# Designing an antibody against a nonpolar helical surface

Nonpolar side chains can drive binding by escaping water, but only when the opposing surface fits them, and any polar group buried alongside them needs a new partner. This was the problem posed by a putative iron-regulated membrane protein from Aureimonas pseudogalii, whose site combined helices rich in nonpolar residues with more polar loops. The binder was an antibody Fv, the paired heavy and light variable domains. All structures and outcomes here were model predictions, untested by experiment.

Target sequence, possibly a single domain: MPDIYAIAVSVTELAQPGIKPKDLIEAVRERHPAASKKQIVRGAFMAVITQVEAEPGKAARMHEAAISGVFDDSEPRSSGKGMKYNKKTPKSEK

Starting antibody: VH: EVQLVESGAEVVKPGASVKMSCKASGYTSTNSVSHWIKQTPGQGLEWIGAINIYYGTTSYTQKFKVKATLTSDKSSSTAYMQLSSLTSEDSAVYFCARPGLTPNRISIYWGQGTSVTVSS VL: DIVMTQSPASLTVSLGQRATISCRASKSINKEGLNALHWYQQRPGQPPKLLIYLGSNLASGVPARFNGSGSGTDFTLNIHPVEEEDAATYYCQHLFGLLATFGSGTKLEIK

In silico complex, binder last:
């Protein structure tokens, strides 16, 4: 069983500037091959909740990855793991 | 284990400013955000704001946007809070706190508090 | 903005009995099964101490007589059995990103 705390730490370490949410999820999955997408998404939310980000925008990247992972979980896995995630979800003050 | 040490007590006159510090020691992989909390004697905890130590990004409760200024020194892992135009209503204990995440748990580290007394 | 409403403001509980403290968020703070809600204990003259994180997880060194439950908007801290050392003020806190909000606190006295 993957440890959600270890997944959350990996999310924070891998959330580099410019990384796309799908690529972040895949990089985390590479480190945690037993982790489901749902566990990775929960790890990303844990990282945001604990305010572990070290740079501006990292929390937003982690949040976007969490949202994209939810959408990915709603689609069939018949496409061989190269699943496209949705376009970025706007987080706006509007 | 992370340990937060806050600067010493301050007794100041109305209208003055005070700058307090919160220095982290020890090692964790994820504790770069410092929160500041006010507690008036016999009262509850009131969140002032937070600062990312490395980037200087800040967030404040509306009430404290003018009263408080948060800064940091990333080389020493130290957060600072300056309170300006002090009145007796600013007399309180001020805590710093930092969340931490390790592969095993979530932690919240707290300083011992800085007492500020505003008196004539 | 999230408002945290905590009740009661104070309570007195006999040694060995159950203390129950409620915290309500003005809107849901659940994110994919994670509740962005923490509980703190503060004894007089001391800084707050993390008691429970993410709604129901015991912090390191916290005895099992402390129990956090609830989800979304309604959260409960239970202490059973209550011991002398539990006389303190308890706070709930929402923490998310660079934002935090505390409940008003509950003072627990042991009779």
């Amino acid at each position: 069983m993957p440890d959600i705390y270890a997944i959350a730490v990996s999310v924070t370490e891998l959330a580099q500037p410019g990384i796309k949410p799908k690529d972040l999820i895949e990089a985390v999955r590479e480190r945690h091959p037993a982790a489901s997408k749902k566990q990775i998404v929960r790890g990303a939310f844990m990282a945001v909740i604990t305010q572990v980000e070290a740079e501006p925008g990292k929390a937003a990247r982690m949040h976007e990855a969490a949202i994209s992972g939810v959408f990915d979980d709603s689609e069939p896995r018949s496409s061989g793991k190269g699943m496209k995630y949705n376009k970025k979800t706007p987080k706006s003050e509007k | 284990e992370v340990q937060l040490v806050e600067s010493g007590a301050e007794v100041v006159k109305p209208g003055a400013s005070v700058k307090m510090s919160c220095k982290a020691s020890g090692y964790t992989s994820t504790n770069s955000v410092s929160h500041w909390i006010k507690q008036t004697p016999g009262q509850g905890l009131e969140w002032i704001g937070a600062i990312n130590i490395y980037y200087g990004t800040t967030s404040y409760t509306q009430k404290f946007k003018v009263k408080a200024t948060l800064t940091s020194d990333k080389s020493s892992s130290t957060a600072y809070m300056q309170l300006s135009s002090l009145t007796s209503e600013d007399s309180a204990v001020y805590f710093c706190a930092r969340p931490g995440l390790t592969p095993n748990r979530i932690s919240i580290y707290w300083g011992q508090g800085t007492s500020v007394t505003v008196s004539s | 903005d999230i408002v945290m409403t905590q009740s009661p403001a104070s309570l007195t509980v006999s040694l060995g009995q159950r203390a129950t403290i409620s915290c309500r968020a003005s809107k849901s703070i659940n994110k994919e099964g994670l509740n962005a809600l923490h509980w703190y204990q503060q004894r007089p003259g001391q800084p707050p101490k993390l008691l429970i994180y993410l709604g129901s997880n015991l912090a390191s060194g916290v005895p099992a007589r402390f129990n956090g439950s609830g989800s979304g908007t309604d959260f409960t801290l239970n202490i059973h059995p209550v011991e002398e050392e539990d006389a303190a003020t308890y706070y709930c806190q929402h923490l998310f990103g660079l934002l935090a909000t505390f409940g008003s606190g509950t003072k627990l006295e042991i009779k």

Numbering runs sequentially along each chain. Antibody residues are labelled heavy or light, and unlabelled residues belong to the target. Each variant was compared with the baseline, the best design up to that point.

## The binding loops around the helices

The first variant combined heavy arginine 105 to lysine (CDR-H3), light leucine 34 to proline (CDR-L1) and light leucine 99 to phenylalanine (CDR-L3). It came out far behind in the prediction, and no reliable pose emerged. Light Leu34 had rested against Arg42, Phe45, Met46 and Ile49, whereas heavy Arg105 only grazed Tyr5 and light Leu99 had no lasting contact. Losing the well-packed leucine was a plausible cause, though the edits could not be separated.

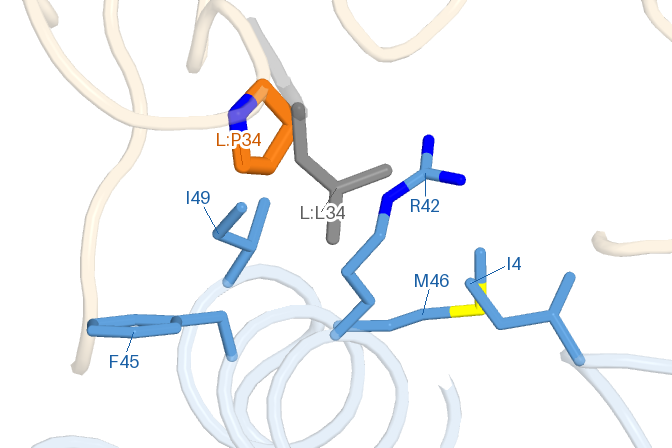
Light leucine 34 to proline, overlaid on the baseline pose near Phe45, Met46 and Ile49, with the old side chain gray, the new one orange and target residues blue. The close-ups each come from a single predicted structure, whose polar contacts are dashed; only those that persist from model to model count as bonds in the text.

Heavy leucine 101 to valine, in CDR-H3, was predicted to weaken binding. The leucine had lain against Ala8, Val9 and Met46. Valine met Tyr5 and Thr50 instead, and heavy Pro103 lost Val9. Valine is nonpolar too, so the result suggested that reach and shape mattered here.

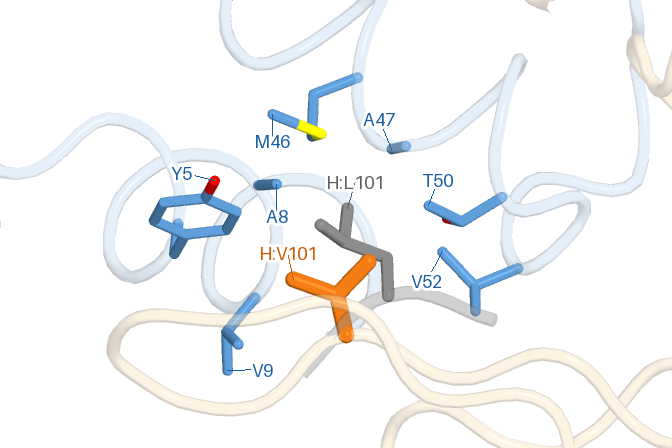
Heavy leucine 101 to valine, with Tyr5, Ala8, Val9, Met46 and Thr50.

On its own, light leucine 34 to lysine was predicted to destabilize the complex. The leucine's packing around Phe45, Met46 and Ile49 gave way to an uncertain pose. A charge is costly to bury among such residues, and nearby Arg42 may have repelled it.

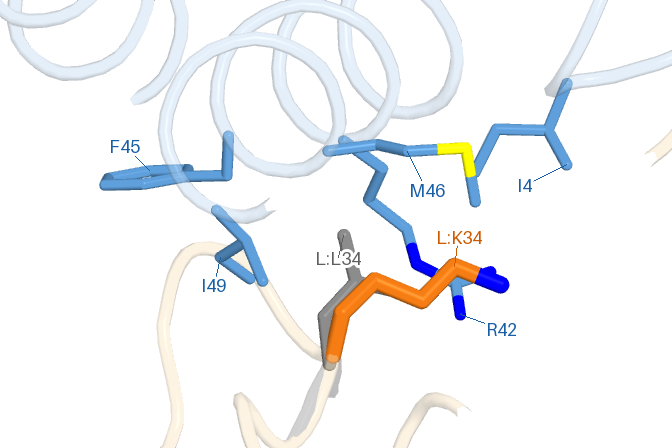
Light leucine 34 to lysine, overlaid on the baseline pose beside Arg42, Phe45, Met46 and Ile49.

Heavy tyrosine 55 to arginine (CDR-H2), together with light glycine 97 to aspartate and light leucine 98 to arginine (both CDR-L3), came out far behind in the prediction. Previously, heavy Tyr55 had leaned on Ala54, light Gly97 had made a backbone hydrogen bond with Val48, and light Leu98 had no persistent partner. With the new charges the model found no convincing pose, and no single edit could be blamed.

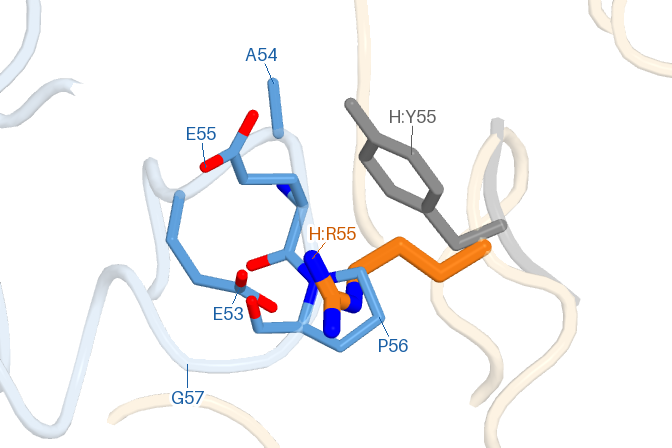
Heavy tyrosine 55 to arginine, overlaid on the baseline pose near Glu53, Ala54 and Glu55.

Weaker binding was predicted for heavy leucine 101 to asparagine. Of the leucine's partners, only Val9 remained. The antibody shifted, gaining a hydrogen bond from light His38 to the Ile49 backbone but losing heavy Val33 against Gln51 and heavy Pro103 against Val9. The polar amide was probably a poor substitute on this nonpolar patch.

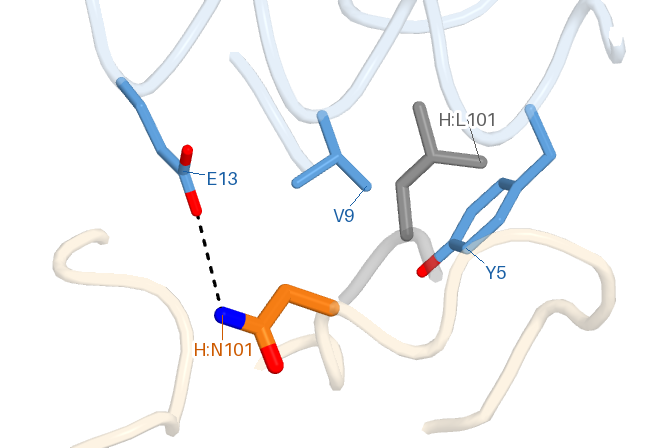
Heavy leucine 101 to asparagine near Tyr5, Val9 and Glu13, with the old binder overlaid on the new pose.

## CDR-L3 and the heavy-chain contacts across from it

Light glycine 97 to lysine came out behind in the prediction. Lysine reached His63, but the backbone hydrogen bond with Val48 disappeared, as did the contact between heavy Pro103 and Val9. Having no side chain, glycine may have allowed a close backbone approach that larger residues hindered. The starting design remained the baseline.

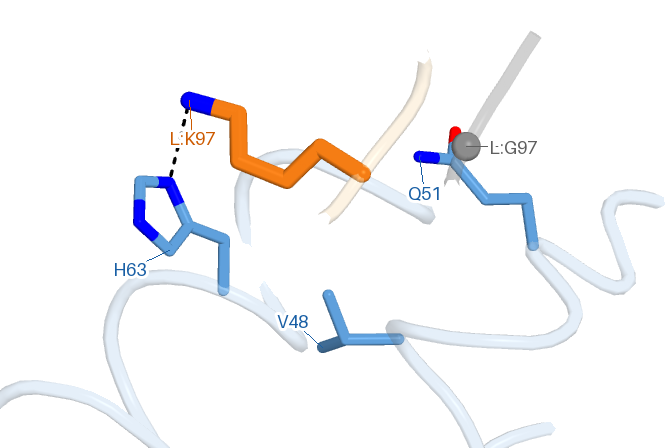
Light glycine 97 to lysine, with Val48, Gln51 and His63.

Next door, light phenylalanine 96 to methionine was predicted to strengthen binding and became the baseline. The ring had packed against Val48 and Ile49, while methionine lay against Phe45 and Ile49. Hydrogen bonds formed from light Gly97, heavy Pro103 and heavy Ser32 to the backbones of Ile49, Ala6 and Val52, respectively, although light Tyr53 lost its bond to Tyr5. A flexible nonpolar chain may have fitted the helix better than a rigid ring.

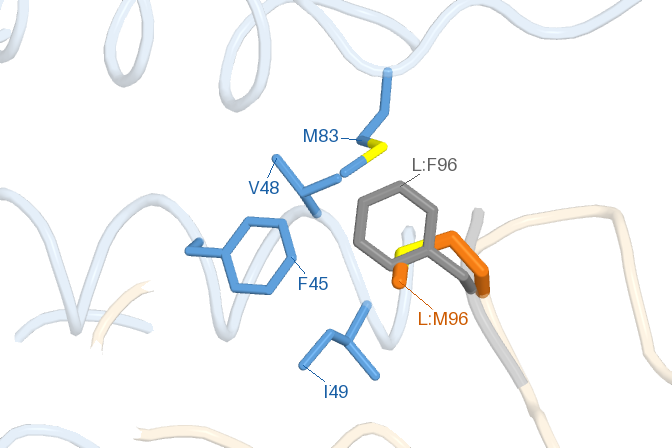
Light phenylalanine 96 to methionine near Phe45, Val48 and Ile49, with the old binder overlaid on the new pose.

Combining heavy threonine 30 to arginine (CDR-H1), heavy proline 103 to glutamate (CDR-H3) and light lysine 31 to alanine (CDR-L1) was predicted to destabilize the complex. Heavy Pro103 had bonded to the Ala6 backbone and packed on Ala6 and Val9, which glutamate merely brushed. Light Ala31 kept Phase-45 packing but lost His63, and heavy position 30 lost its faint contact with Val52. The pose moved, and light Met96 left Phe45. Lost packing could explain the result, but the responsible edit stayed unknown.

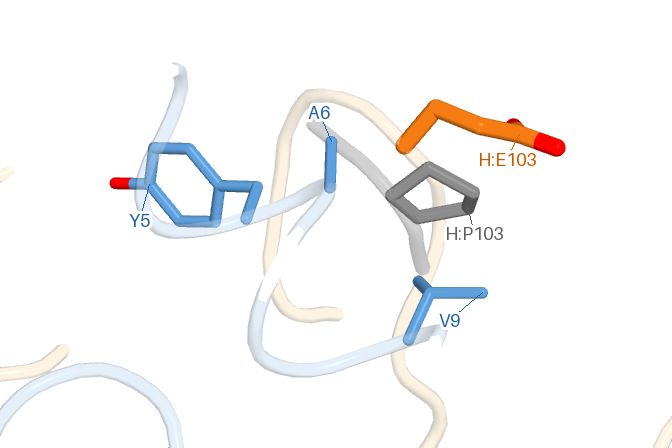
Heavy proline 103 to glutamate, with Tyr5, Ala6 and Val9.

Heavy leucine 101 to histidine came out behind in the prediction. Histidine retained Ala8 and Val9 but gave up Met46 and Val52. As the antibody moved, the hydrogen bonds to the Val52 and Ala6 backbones were lost, although light Tyr53 regained Tyr5. A flat, polar ring apparently could not fill the space as leucine had.

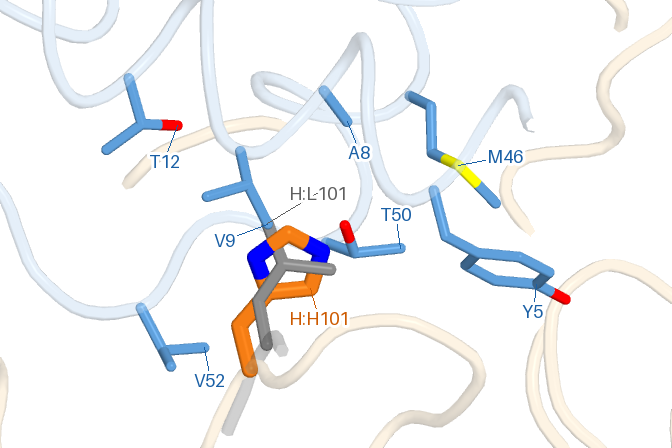
Heavy leucine 101 to histidine, with Ala8, Val9, Met46 and Val52.

Light leucine 95 to proline, in CDR-L3, was predicted to stabilize the complex and was carried forward. Where leucine had scarcely reached Ile49, proline nestled against both Ile49 and Gln51. In the shifted pose heavy Val33 gained Val52, Glu53 and Ala54, while heavy Tyr55 left Ala54 and Glu55. Proline restricts the backbone, so it may have held the loop in a shape suited to the end of the target helix.

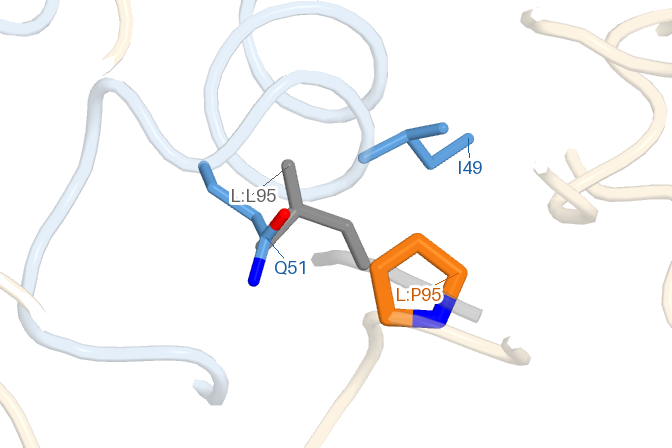
Light leucine 95 to proline near Ile49 and Gln51, with the old binder overlaid on the new pose.

## The Tyr5 helix and the Ala54 loop

Heavy leucine 101 to histidine was then paired with heavy asparagine 104 to proline (CDR-H3) and light asparagine 57 to lysine (CDR-L2). The variant was predicted to weaken binding greatly. Heavy Leu101 had been packing on Tyr5, Val9 and Val52, but histidine only skimmed Gln51. The other positions had contributed little contact and now just brushed Tyr5. The pose changed, and heavy His35 lost its hydrogen bond to the Gln51 backbone. Its earlier result made the histidine edit the leading suspect.

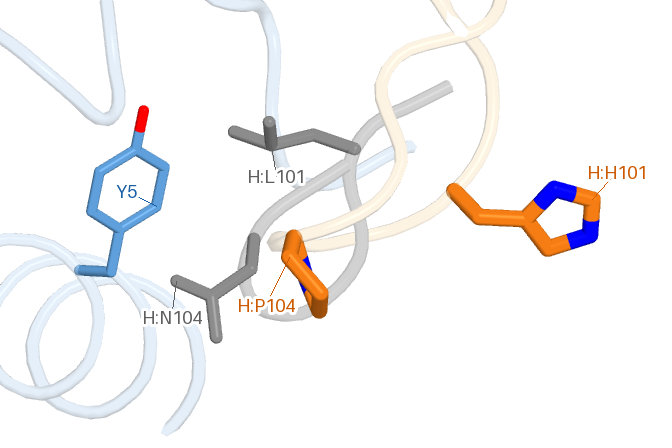
Heavy leucine 101 to histidine and heavy asparagine 104 to proline near Tyr5, with the old binder overlaid on the new pose.

Light leucine 98 to isoleucine came out about level in the prediction and was not kept. It exchanged packing on Pro56 for packing and a backbone hydrogen bond at Ala54, while light Leu54 lost Ile49. The gains and losses of this conservative edit seemed to cancel.

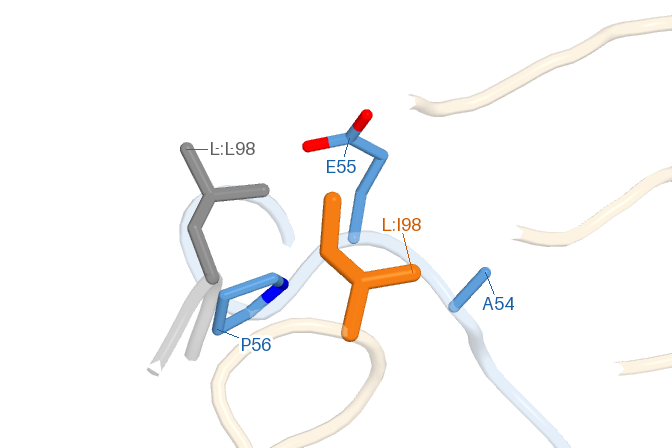
Light leucine 98 to isoleucine near Ala54, Glu55 and Pro56, with the old binder overlaid on the new pose.

Light leucine 98 to isoleucine returned alongside heavy threonine 30 to arginine and heavy serine 59 to tyrosine (CDR-H2). This variant came out ahead in the prediction, and all three edits entered the baseline. Heavy Ser59 had bonded to the Ala54 backbone, whereas the broader tyrosine covered Ala54 and Glu55. Light Ile98 bonded to Ala54 and packed on both it and Pro56. Heavy position 30 traded Val9 for a glancing contact with Glu13.

The pose also shifted, with light Gly97 gaining hydrogen bonds to Val48 and Gln51 and heavy Val33 leaving the Ala54 loop. Since isoleucine alone had been neutral, the benefit probably required at least one heavy-chain edit, but neither was tested alone.

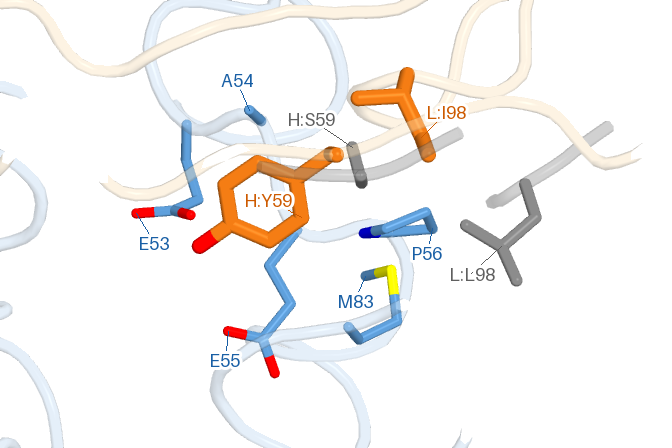
Heavy serine 59 to tyrosine and light leucine 98 to isoleucine, with Ala54, Glu55 and Pro56.

## CDR-H3 and CDR-L3 at the centre of the site

Heavy proline 99 to glutamine, in CDR-H3, was predicted to destabilize the complex severely. Proline had fitted against Gln51 and Val52. Glutamine instead bonded to the Thr50 backbone, and in the altered pose heavy His35 lost Gln51 and heavy Asn31 lost Glu13. The new hydrogen bond apparently could not replace a compact, rigid contact.

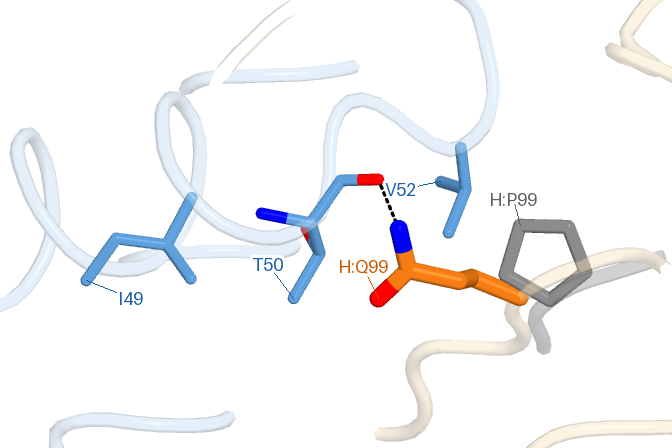
Heavy proline 99 to glutamine near Ile49, Thr50 and Val52, with the old binder overlaid on the new pose.

On this baseline, heavy leucine 101 to histidine alone came out far behind in the prediction. Leucine had bridged Tyr5, Ala8, Val9 and Val52, a patch that histidine hardly reached. The antibody moved, again separating heavy His35 from Gln51 and heavy Asn31 from Glu13. The leucine thus seemed to help seat the wider heavy-chain interface.

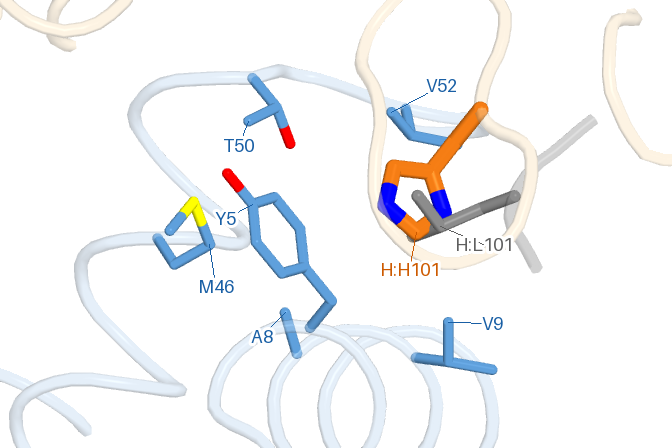
Heavy leucine 101 to histidine, with Tyr5, Ala8, Val9 and Val52.

Heavy asparagine 104 to proline left predicted binding essentially unchanged and was not adopted. Asparagine had grazed Asp3 and Tyr5, and proline grazed only Tyr5, against which heavy Pro103 now packed. This tolerance suggested that the edit had not driven the loss in the earlier combination.

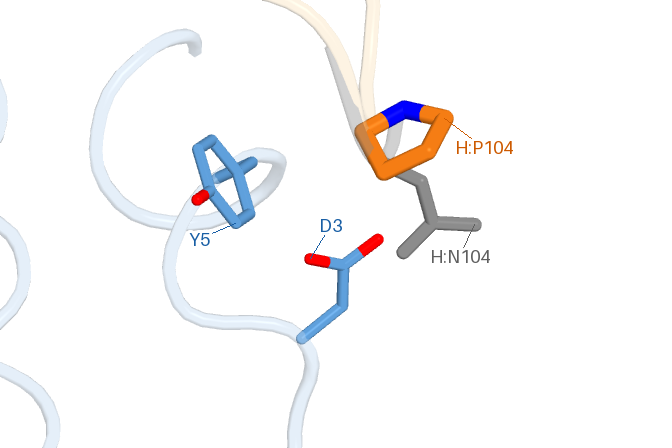
Heavy asparagine 104 to proline, with Asp3 and Tyr5.

Light methionine 96 to valine was predicted to weaken binding sharply. Methionine had spanned Phe45 and Val48, but valine kept only Phe45. The pose shifted, pulling heavy Tyr59 off Ala54 and Glu55. Taken with the phenylalanine comparison, this suggested that the position needed both length and flexibility.

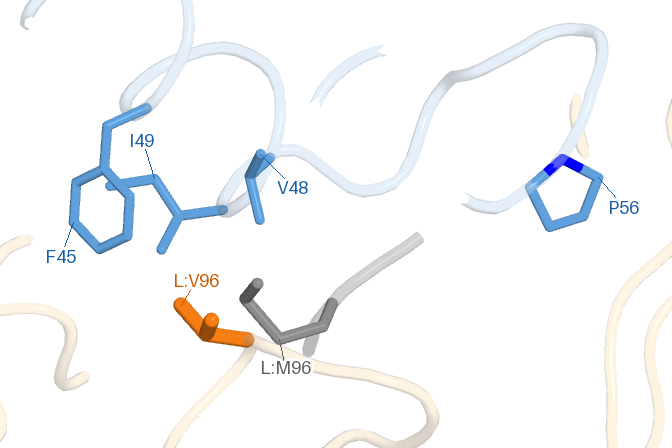
Light methionine 96 to valine, with Phe45, Val48 and Ile49.

Much weaker binding was predicted for heavy proline 99 to valine. Valine retained Val52 but exchanged Gln51 for Thr50, and in the resulting pose heavy Asn31 left Glu13 and heavy Tyr59 left Ala54 and Glu55. Because polar and nonpolar replacements both fared badly, proline's ring shape or backbone constraint was probably what mattered.

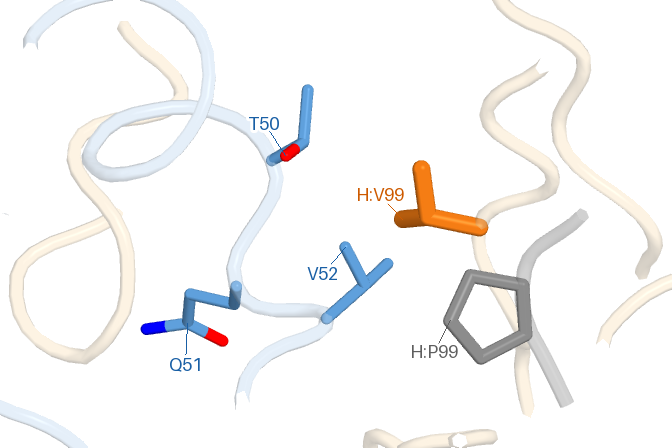
Heavy proline 99 to valine, with Thr50, Gln51 and Val52.

## The interface as a whole

The best design carried light Pro95, Met96 and Ile98 with heavy Arg30 and Tyr59. It came out far ahead of the start in the prediction, and its interface was modelled with confidence.

Final antibody: VH: EVQLVESGAEVVKPGASVKMSCKASGYTSRNSVSHWIKQTPGQGLEWIGAINIYYGTTYYTQKFKVKATLTSDKSSSTAYMQLSSLTSEDSAVYFCARPGLTPNRISIYWGQGTSVTVSS VL: DIVMTQSPASLTVSLGQRATISCRASKSINKEGLNALHWYQQRPGQPPKLLIYLGSNLASGVPARFNGSGSGTDFTLNIHPVEEEDAATYYCQHPMGILATFGSGTKLEIK

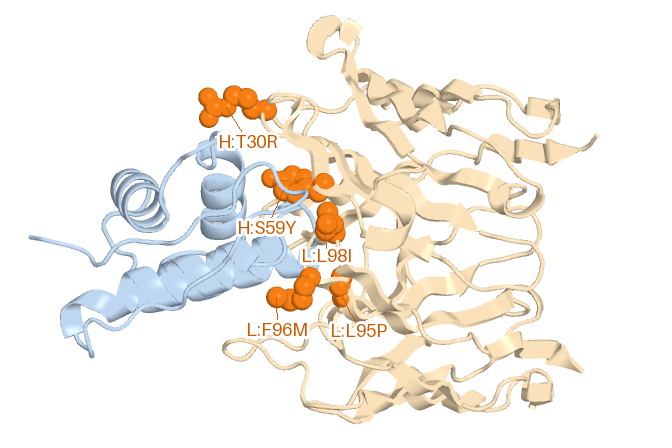
The final complex, with the target pale blue, the binder pale orange and side chains that differ from the start shown as orange spheres.

The predictions favored closely fitted nonpolar side chains on the helices. Heavy position 101 preferred leucine against Tyr5, Ala8 and Val9 and the adjoining Val52. Light position 34 preferred leucine against Phe45, Met46 and Ile49, and light position 96 preferred flexible methionine against Phe45 and Val48.

Around Gln51, they favored prolines at heavy 99 and light 95, with glycine at light 97 bonding through its backbone. Heavy His35 and light His38 supplied further hydrogen bonds to the target's backbone. Heavy Tyr59 and light Ile98 covered the Ala54 loop, though their support came only from a combined variant, as did that for heavy Arg30.

The edits to avoid, according to the predictions, were charges at light 34 or 97, polar residues at heavy 101, shortening heavy 101 or light 96 to valine, and replacing heavy Pro99.